The target is a polyketide cyclase from Mycobacterium.

Target sequence: MSREDEKVTVRQETMIGIPDPPAVYMAIETYLTTLQQHPTADEMMDQILTEDFETGLRGGDMWHGIDGLRAYLSERAEFFDERNQLKAILSLSPSPTGDVEVSTRLDFFMRRWKPPSPTSEEFTGTAFHTWKIRSLDGELRIATLIIDGFANLNEHARRLIASPVLGEDVEE

Starting binder sequence: MSLKEEIKKLIKDVYKLKYIIVQKLFAEGQINEKNEDLIRELKKIIDRLKQLLKELPSGNTTQEQVDELKEKFDKVVEKYN

This is the structural model for those sequences.
């Protein structure tokens, strides 16, 4: 008996999967809530991501596959109390291959503590992402997560993100 | 339907309502504290359902706990409608 949460690799070559919007929303929310819990790369690859998953800034270098995901998660390890609140699905565009492209807006919060400081640093802002979500035998997996930009960054977040793509919260 | 399948279905149903409310707030572009409160309630229900699903293999999840969350969800549906 096959469990529904096991990875499904069978592709239906004659069918184009167009997942309904609530299912897409659930997949994205599952990624965000799992990421907040400091998962291993294997945990994410098992049921949430495609094997060829990639992520990064639009126009920048990308983390690819399980090795890239391990590096990405390692870079995030110092942050805690992470909260990501998905505020909007801005667009959802189906494709002939069964992938769906989704644009989103979310608000984030996270902390970092640098000893011996008596307080932690707080990072807040708004992030804009483009996701590609693949339908694999009735299961949704995230294939791509591109960071399109940021807004409403507090001072700590601006310094952290120091990239020209992201520092455009200019009218502080 | 097994308890596992029942929990998974309820999670999907809660996400469906949460999605509807989030998209309504975005489309309207106005402050709606009632709907924001409902979104927070739905998140709490989802979190509890996911915990119950995690505890199911160890036998620590009961039908009564799932039924209680279904009742809470039904009340959120009533408040939204």
């Amino acid at each position: 008996m096959s469990r529904e949460d096991e990875k499904v690799t069978v592709r239906q070559e004659t069918m184009i999967g167009i997942p309904d919007p609530p299912a897409v929303y659930m997949a994205i929310e599952t990624y965000l809530t799992t990421l907040q819990q400091h998962p291993t790369a294997d945990e994410m690859m098992d049921q949430i991501l495609t094997e060829d998953f990639e992520t990064g800034l639009r126009g920048g270098d990308m983390w690819h596959g399980i090795d890239g995901l391990r590096a990405y998660l390692s870079e995030r390890a110092e942050f805690f109390d992470e909260r990501n609140q998905l505020k909007a699905i801005l667009s959802l565009s189906p494709s002939p291959t069964g992938d769906v492209e989704v644009s989103t807006r979310l608000d984030f919060f996270m902390r970092r503590w640098k000893p011996p400081s008596p307080t932690s640093e707080e990072f807040t802002g708004t992030a804009f992402h483009t996701w590609k979500i693949r339908s694999l035998d009735g299961e949704l997996r995230i294939a791509t997560l591109i960071i399109d930009g940021f807004a409403n960054l507090n001072e700590h977040a601006r310094r952290l993100i120091a990239s020209p793509v992201l520092g455009e919260d200019v009218e502080e | 339907m097994s308890l596992k399948e029942e929990i998974k279905k309820l999670i999907k149903d809660v996400y469906k309502l949460k999605y509807i409310i989030v998209q309504k707030l975005f489309a309207e572009g106005q402050i709606n504290e009632k709907n924001e409160d409902l979104i927070r309630e739905l998140k709490k229900i989802i979190d509890r359902l996911k915990q119950l699903l995690k505890e199911l293999p160890s036998g620590n999840t009961t039908q009564e706990q799932v039924d209680e969350l279904k009742e809470k969800f039904d009340k959120v549906v009533e408040k939204y409608n």

All structures and effects on binding described here are computed predictions, not laboratory measurements.

## Mutant 1: Y15F

What happens when Y15F removes a hydroxyl group from the binder's first helix?

The substitution is predicted to weaken binding, so the starting design remains the incumbent, the best so far. Neither version is placed reliably on the target, so contacts cannot explain the difference.

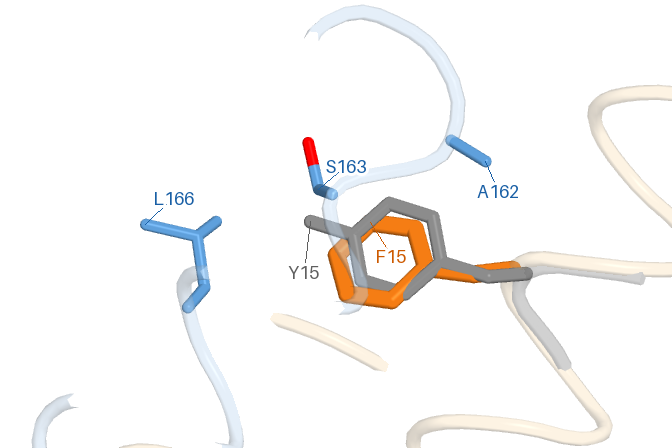
Y15F near target A162, S163 and L166, with the old binder overlaid on the new pose (old side chain gray, new orange, target residues blue). In every panel, a dashed line is a polar contact in that particular model; only those that persist from model to model count as bonds in the text.

## Mutant 2: Y19Q

How does Y19Q, which trades an aromatic ring in helix 1 for a flexible amide, affect the binder?

The predicted effect is negative, and Y19 stays. With the docking uncertain before and after, no particular lost interaction can be blamed.

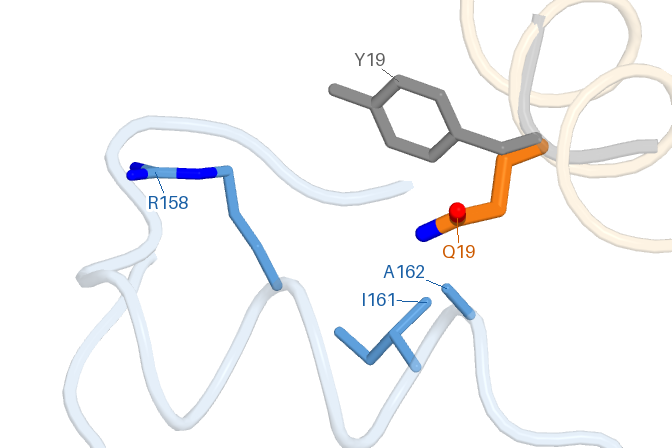
Y19Q near target R158, I161 and A162, with the old binder overlaid on the new pose.

## Mutant 3: Q23M

What follows when Q23M puts a nonpolar chain farther along helix 1?

Methionine is predicted to diminish binding and is not kept. It resembles glutamine in length and lacks the amide, but there is no trustworthy pose in which to interpret that difference.

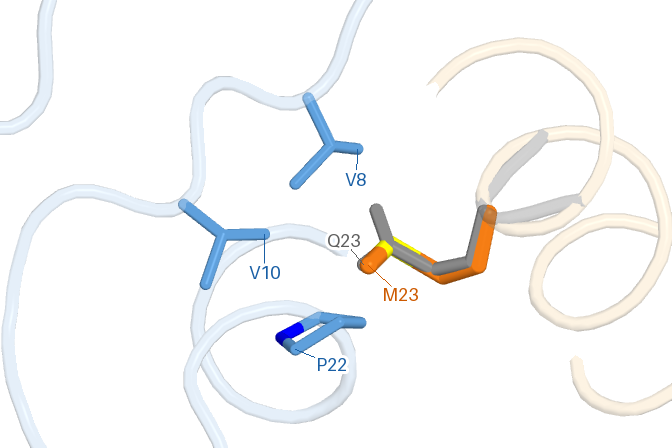
Q23M near target V8, V10 and P22, with the old binder superposed on the new pose.

## Mutant 4: Y15L

How does the binder fare with Y15L, an aliphatic replacement for the helix 1 tyrosine?

Leucine is predicted to be deleterious, leaving the incumbent unchanged. The binding mode remains unresolved, and so does the cause.

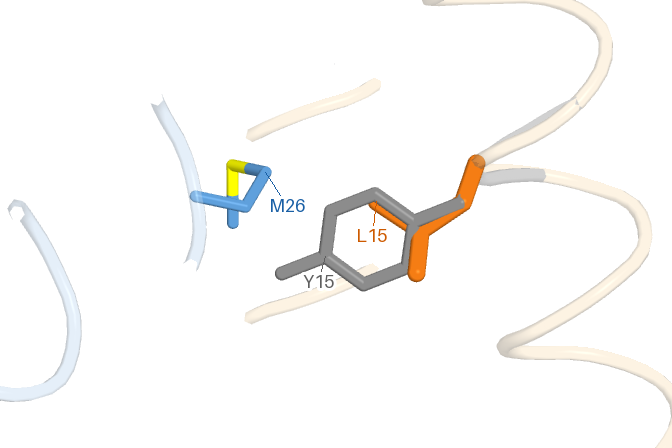
Y15L near target M26, with the old binder overlaid on the new pose.

## Mutant 5: Q23F

What does Q23F do by adding an aromatic ring to helix 1?

It is predicted to weaken binding and is dropped. Phenylalanine offers a broad hydrophobic surface, but the binder still has no dependable placement.

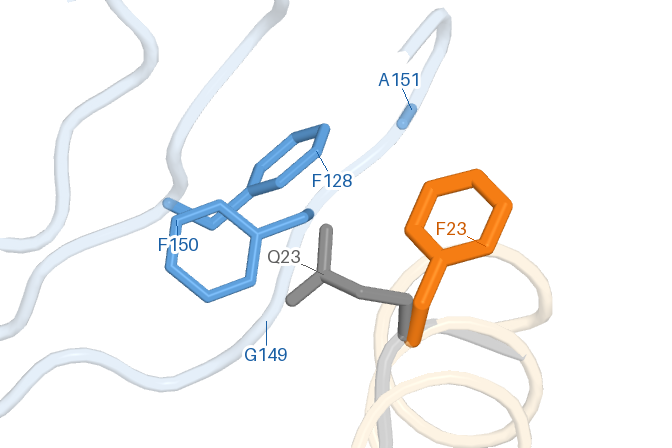
Q23F near target F128, G149, F150 and A151, with the old binder superposed on the new pose.

## Mutant 6: Q23L

What about Q23L, with a branched side chain at the same site?

The predicted effect is again negative, and Q23 stays. All three hydrophobic replacements trail glutamine, which suggests that its polar amide is useful, although these uncertain poses cannot show how.

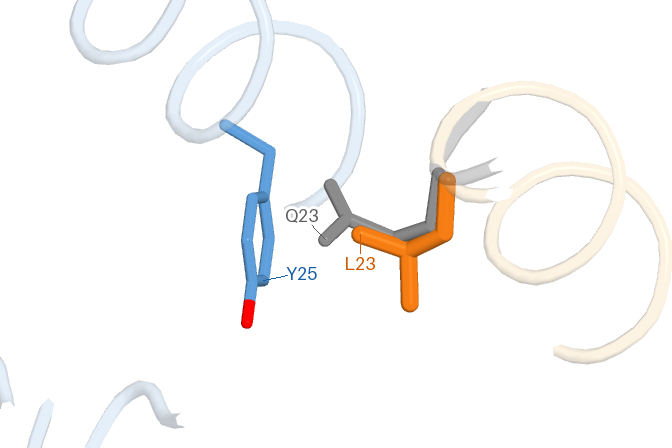
Q23L near target Y25, with the old binder overlaid on the new pose.

## Mutant 7: Q30D

What comes of Q30D, which places a negative charge in the binder loop after helix 1?

This substitution is predicted to boost binding greatly, and the mutant becomes the incumbent. The binder now adopts a credible pose, yet D30 has no consistent contact with the target. Aspartate often stabilizes turns and helix ends, so it may act through the binder's own shape, but the contacts do not establish this.

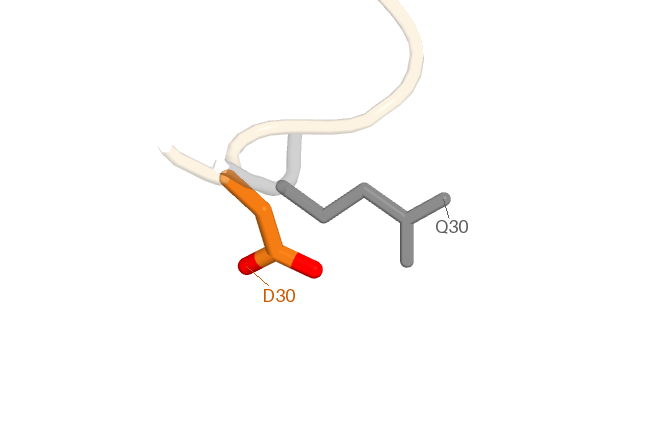
Q30D, with no target residue close enough to be drawn.

## Mutant 8: F26I

With D30 in place, what is the effect of F26I, late in helix 1?

It is predicted to diminish binding sharply, so F26 is retained. The incumbent's phenylalanine rests against A88 and L90 on a target strand, whereas the mutant cannot be docked reliably. The shorter, β-branched isoleucine may be unable to reach across this surface.

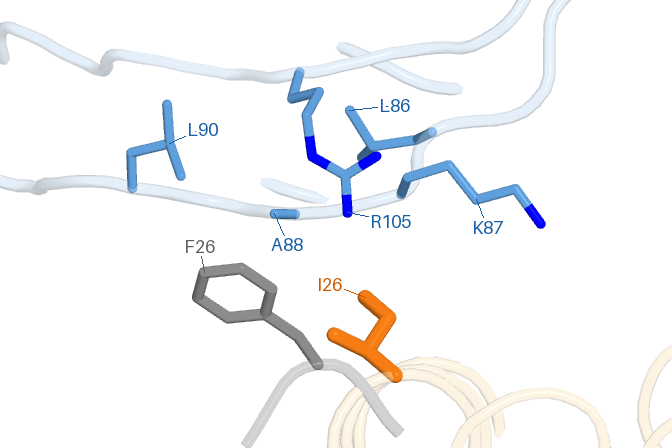
F26I with target L86, K87, A88, L90 and R105.

## Mutant 9: Y15V

How does the incumbent respond when Y15V shrinks a helix 1 side chain?

The predicted effect is strongly negative, and the substitution is discarded. Binder Y15 lies against Y25, M26 and E29 on a target helix, and with valine the pose becomes uncertain. A small side chain probably cannot cover the patch that the ring spans.

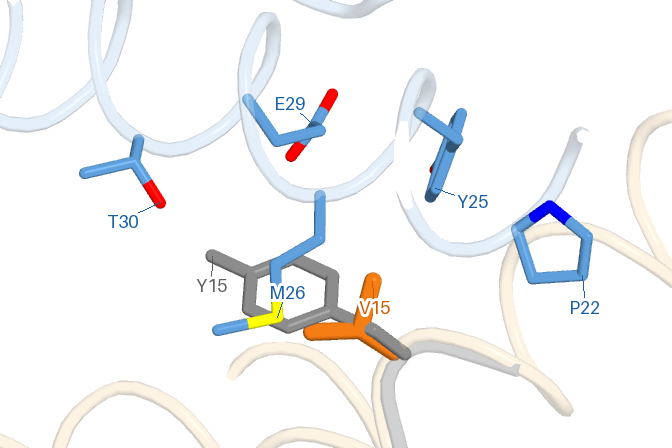
Y15V overlaid on the earlier design's pose, with target P22, Y25, M26, E29 and T30.

## Mutant 10: I11Q

What results when I11Q makes a nearby helix 1 position polar?

Glutamine is predicted to be highly deleterious, and I11 stays. The isoleucine touches target M26, while the mutant loses its well-defined placement. An amide is plausibly a poor partner for methionine, though an effect on the binder's own packing is also possible.

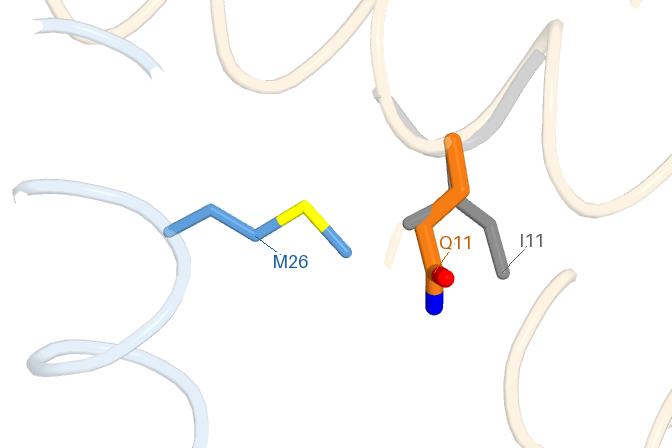
I11Q overlaid on the earlier design's pose, with target M26.

## Mutant 11: K12Y

What does K12Y, exchanging a charged chain for a ring in helix 1, do to binding?

It is predicted to strengthen binding substantially, and Y12 joins D30 in the incumbent. The lysine leaned on target M26. Tyrosine instead sits against target D20, P22 and A23 and hydrogen bonds to D20. The gain likely reflects a good match where a target loop meets a helix: a ring for the small nonpolar residues and a hydroxyl for the aspartate.

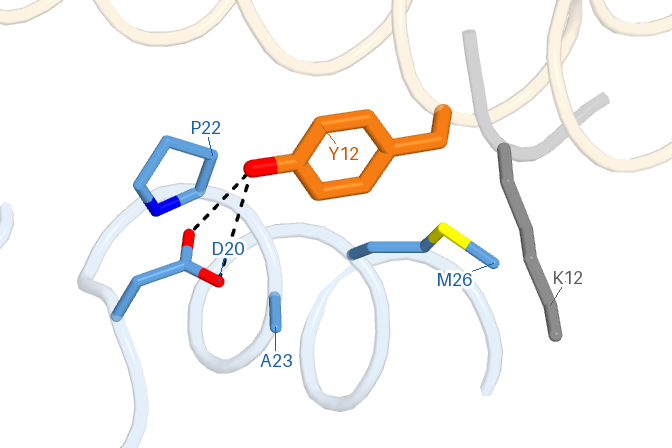
K12Y with target D20, P22, A23 and M26.

## Mutant 12: E5D

What happens when E5D shortens an acidic side chain early in helix 1?

The substitution is predicted to be roughly neutral and is not carried forward. Neither residue consistently meets the target and the charge is preserved, which may explain why so little changes.

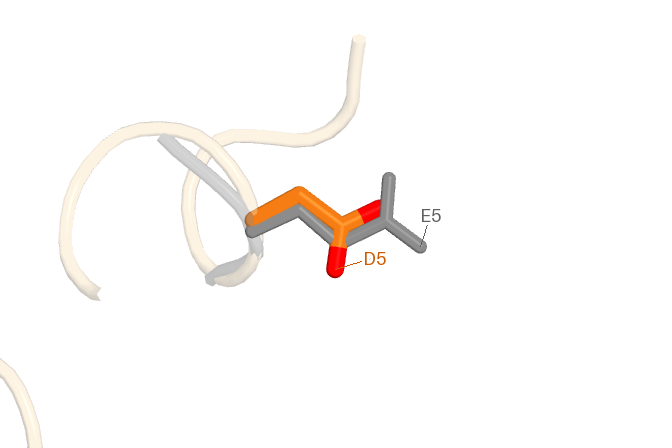
E5D, with the old binder overlaid on the new pose and no target residue near enough to draw.

## Mutant 13: K18N

How does K18N, which puts a short, neutral amide in helix 1, compare with the incumbent?

It is predicted to weaken binding severely, so K18 remains. The lysine runs along target Y25 and forms a salt bridge with target E29, while the mutant has no reliable binding mode. Asparagine presumably lacks both the reach and the charge for these roles.

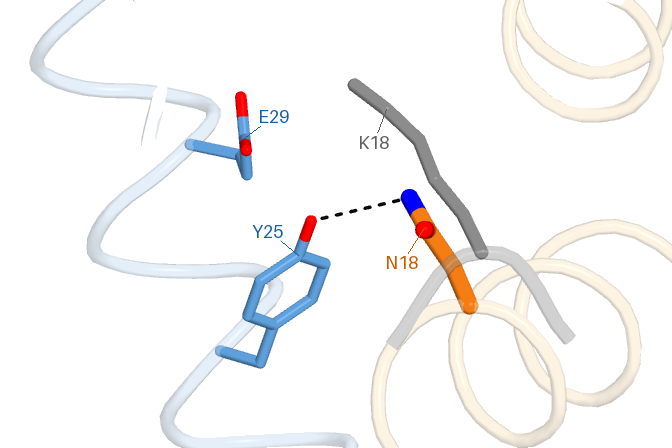
K18N with target Y25 and E29.

## Mutant 14: Y15V

What does Y15V do now that the binder carries Y12 one helical turn away?

It is again predicted to diminish binding greatly, and Y15 is kept. This time the pose is interpretable: valine still touches target Y25 and M26 but loses tyrosine's contact with E29. That supports a need for reach, although the earlier setback with phenylalanine hints that the hydroxyl matters too.

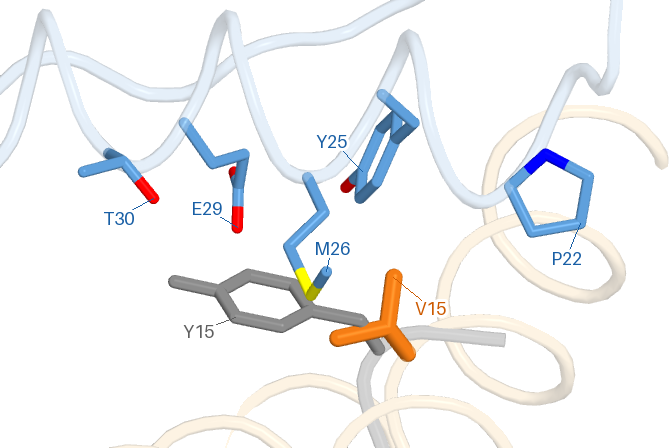
Y15V with target P22, Y25, M26, E29 and T30.

## Mutant 15: F26H

What is the consequence of F26H, which introduces a polar ring late in helix 1?

Histidine is predicted to be beneficial, and this mutant becomes the incumbent. H26 keeps phenylalanine's contact with target A88, gives up L90 and gains a hydrogen bond to target R105. Taken with the isoleucine result, this suggests that a flat ring suits the strand surface and that the hydrogen bond outweighs the lost packing.

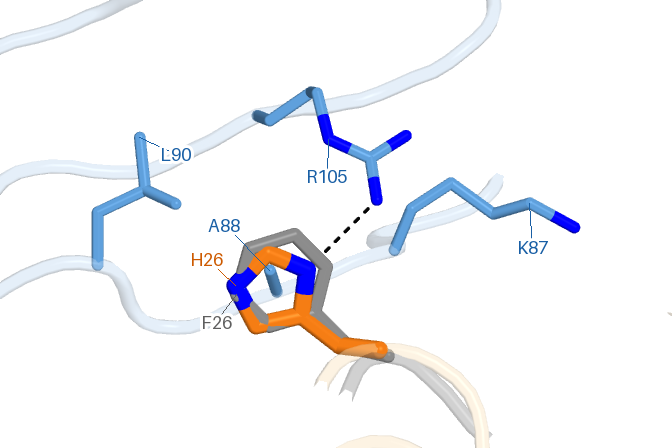
F26H with target K87, A88, L90 and R105.

## Mutant 16: Y12A

What happens when Y12A trims this helix 1 side chain to a methyl group?

The predicted effect is negative, so Y12 stays. The hydrogen bond to target D20 and the packing against D20, P22 and A23 disappear. The binder shifts, and alanine only grazes target M26. Like lysine, it seems unable to replace the fit of tyrosine's ring and hydroxyl.

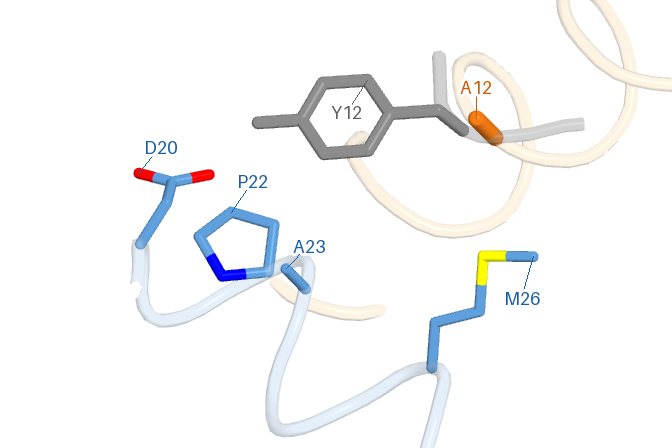
Y12A with target D20, P22, A23 and M26.

## The best design

Mutant 15, carrying K12Y, F26H and Q30D, ranks best overall. Its interface is modelled with confidence, and it is predicted to bind far better than the starting design.

Final sequence: MSLKEEIKKLIYDVYKLKYIIVQKLHAEGDINEKNEDLIRELKKIIDRLKQLLKELPSGNTTQEQVDELKEKFDKVVEKYN

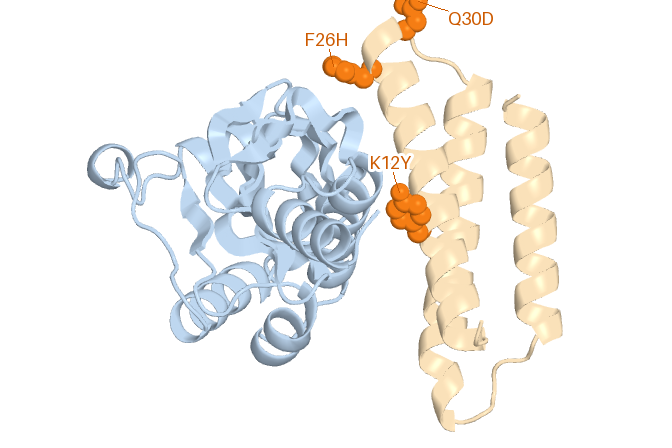
The final complex, with the target pale blue, the binder pale orange and the side chains that differ from the start as orange spheres.

## What this target wants

The predictions favor a binder helix that spans the target's D20–E29 stretch and the strand around A88. On the first patch, they favor tyrosine at binder position 12 to pack and hydrogen bond at target D20, tyrosine at 15 to cover target Y25, M26 and E29, and lysine at 18 to pair with E29. On the strand side, histidine is the best residue tried at binder position 26, meeting target A88 and R105. Binder Q23 hydrogen bonds to the backbone of target I89, and binder Y19 links the patches through target P21, P22, Y25 and I89. Binder K16 and V22 touch target P22 and K87, respectively, but were not varied.

The predictions also favor isoleucine at binder position 11 and aspartate at 30, though neither is among the final design's main contacts. They argue against small side chains at 12 and 15, loss of the hydroxyl at 15, amides at 11, 18 and 19, hydrophobic residues at 23, and isoleucine at 26.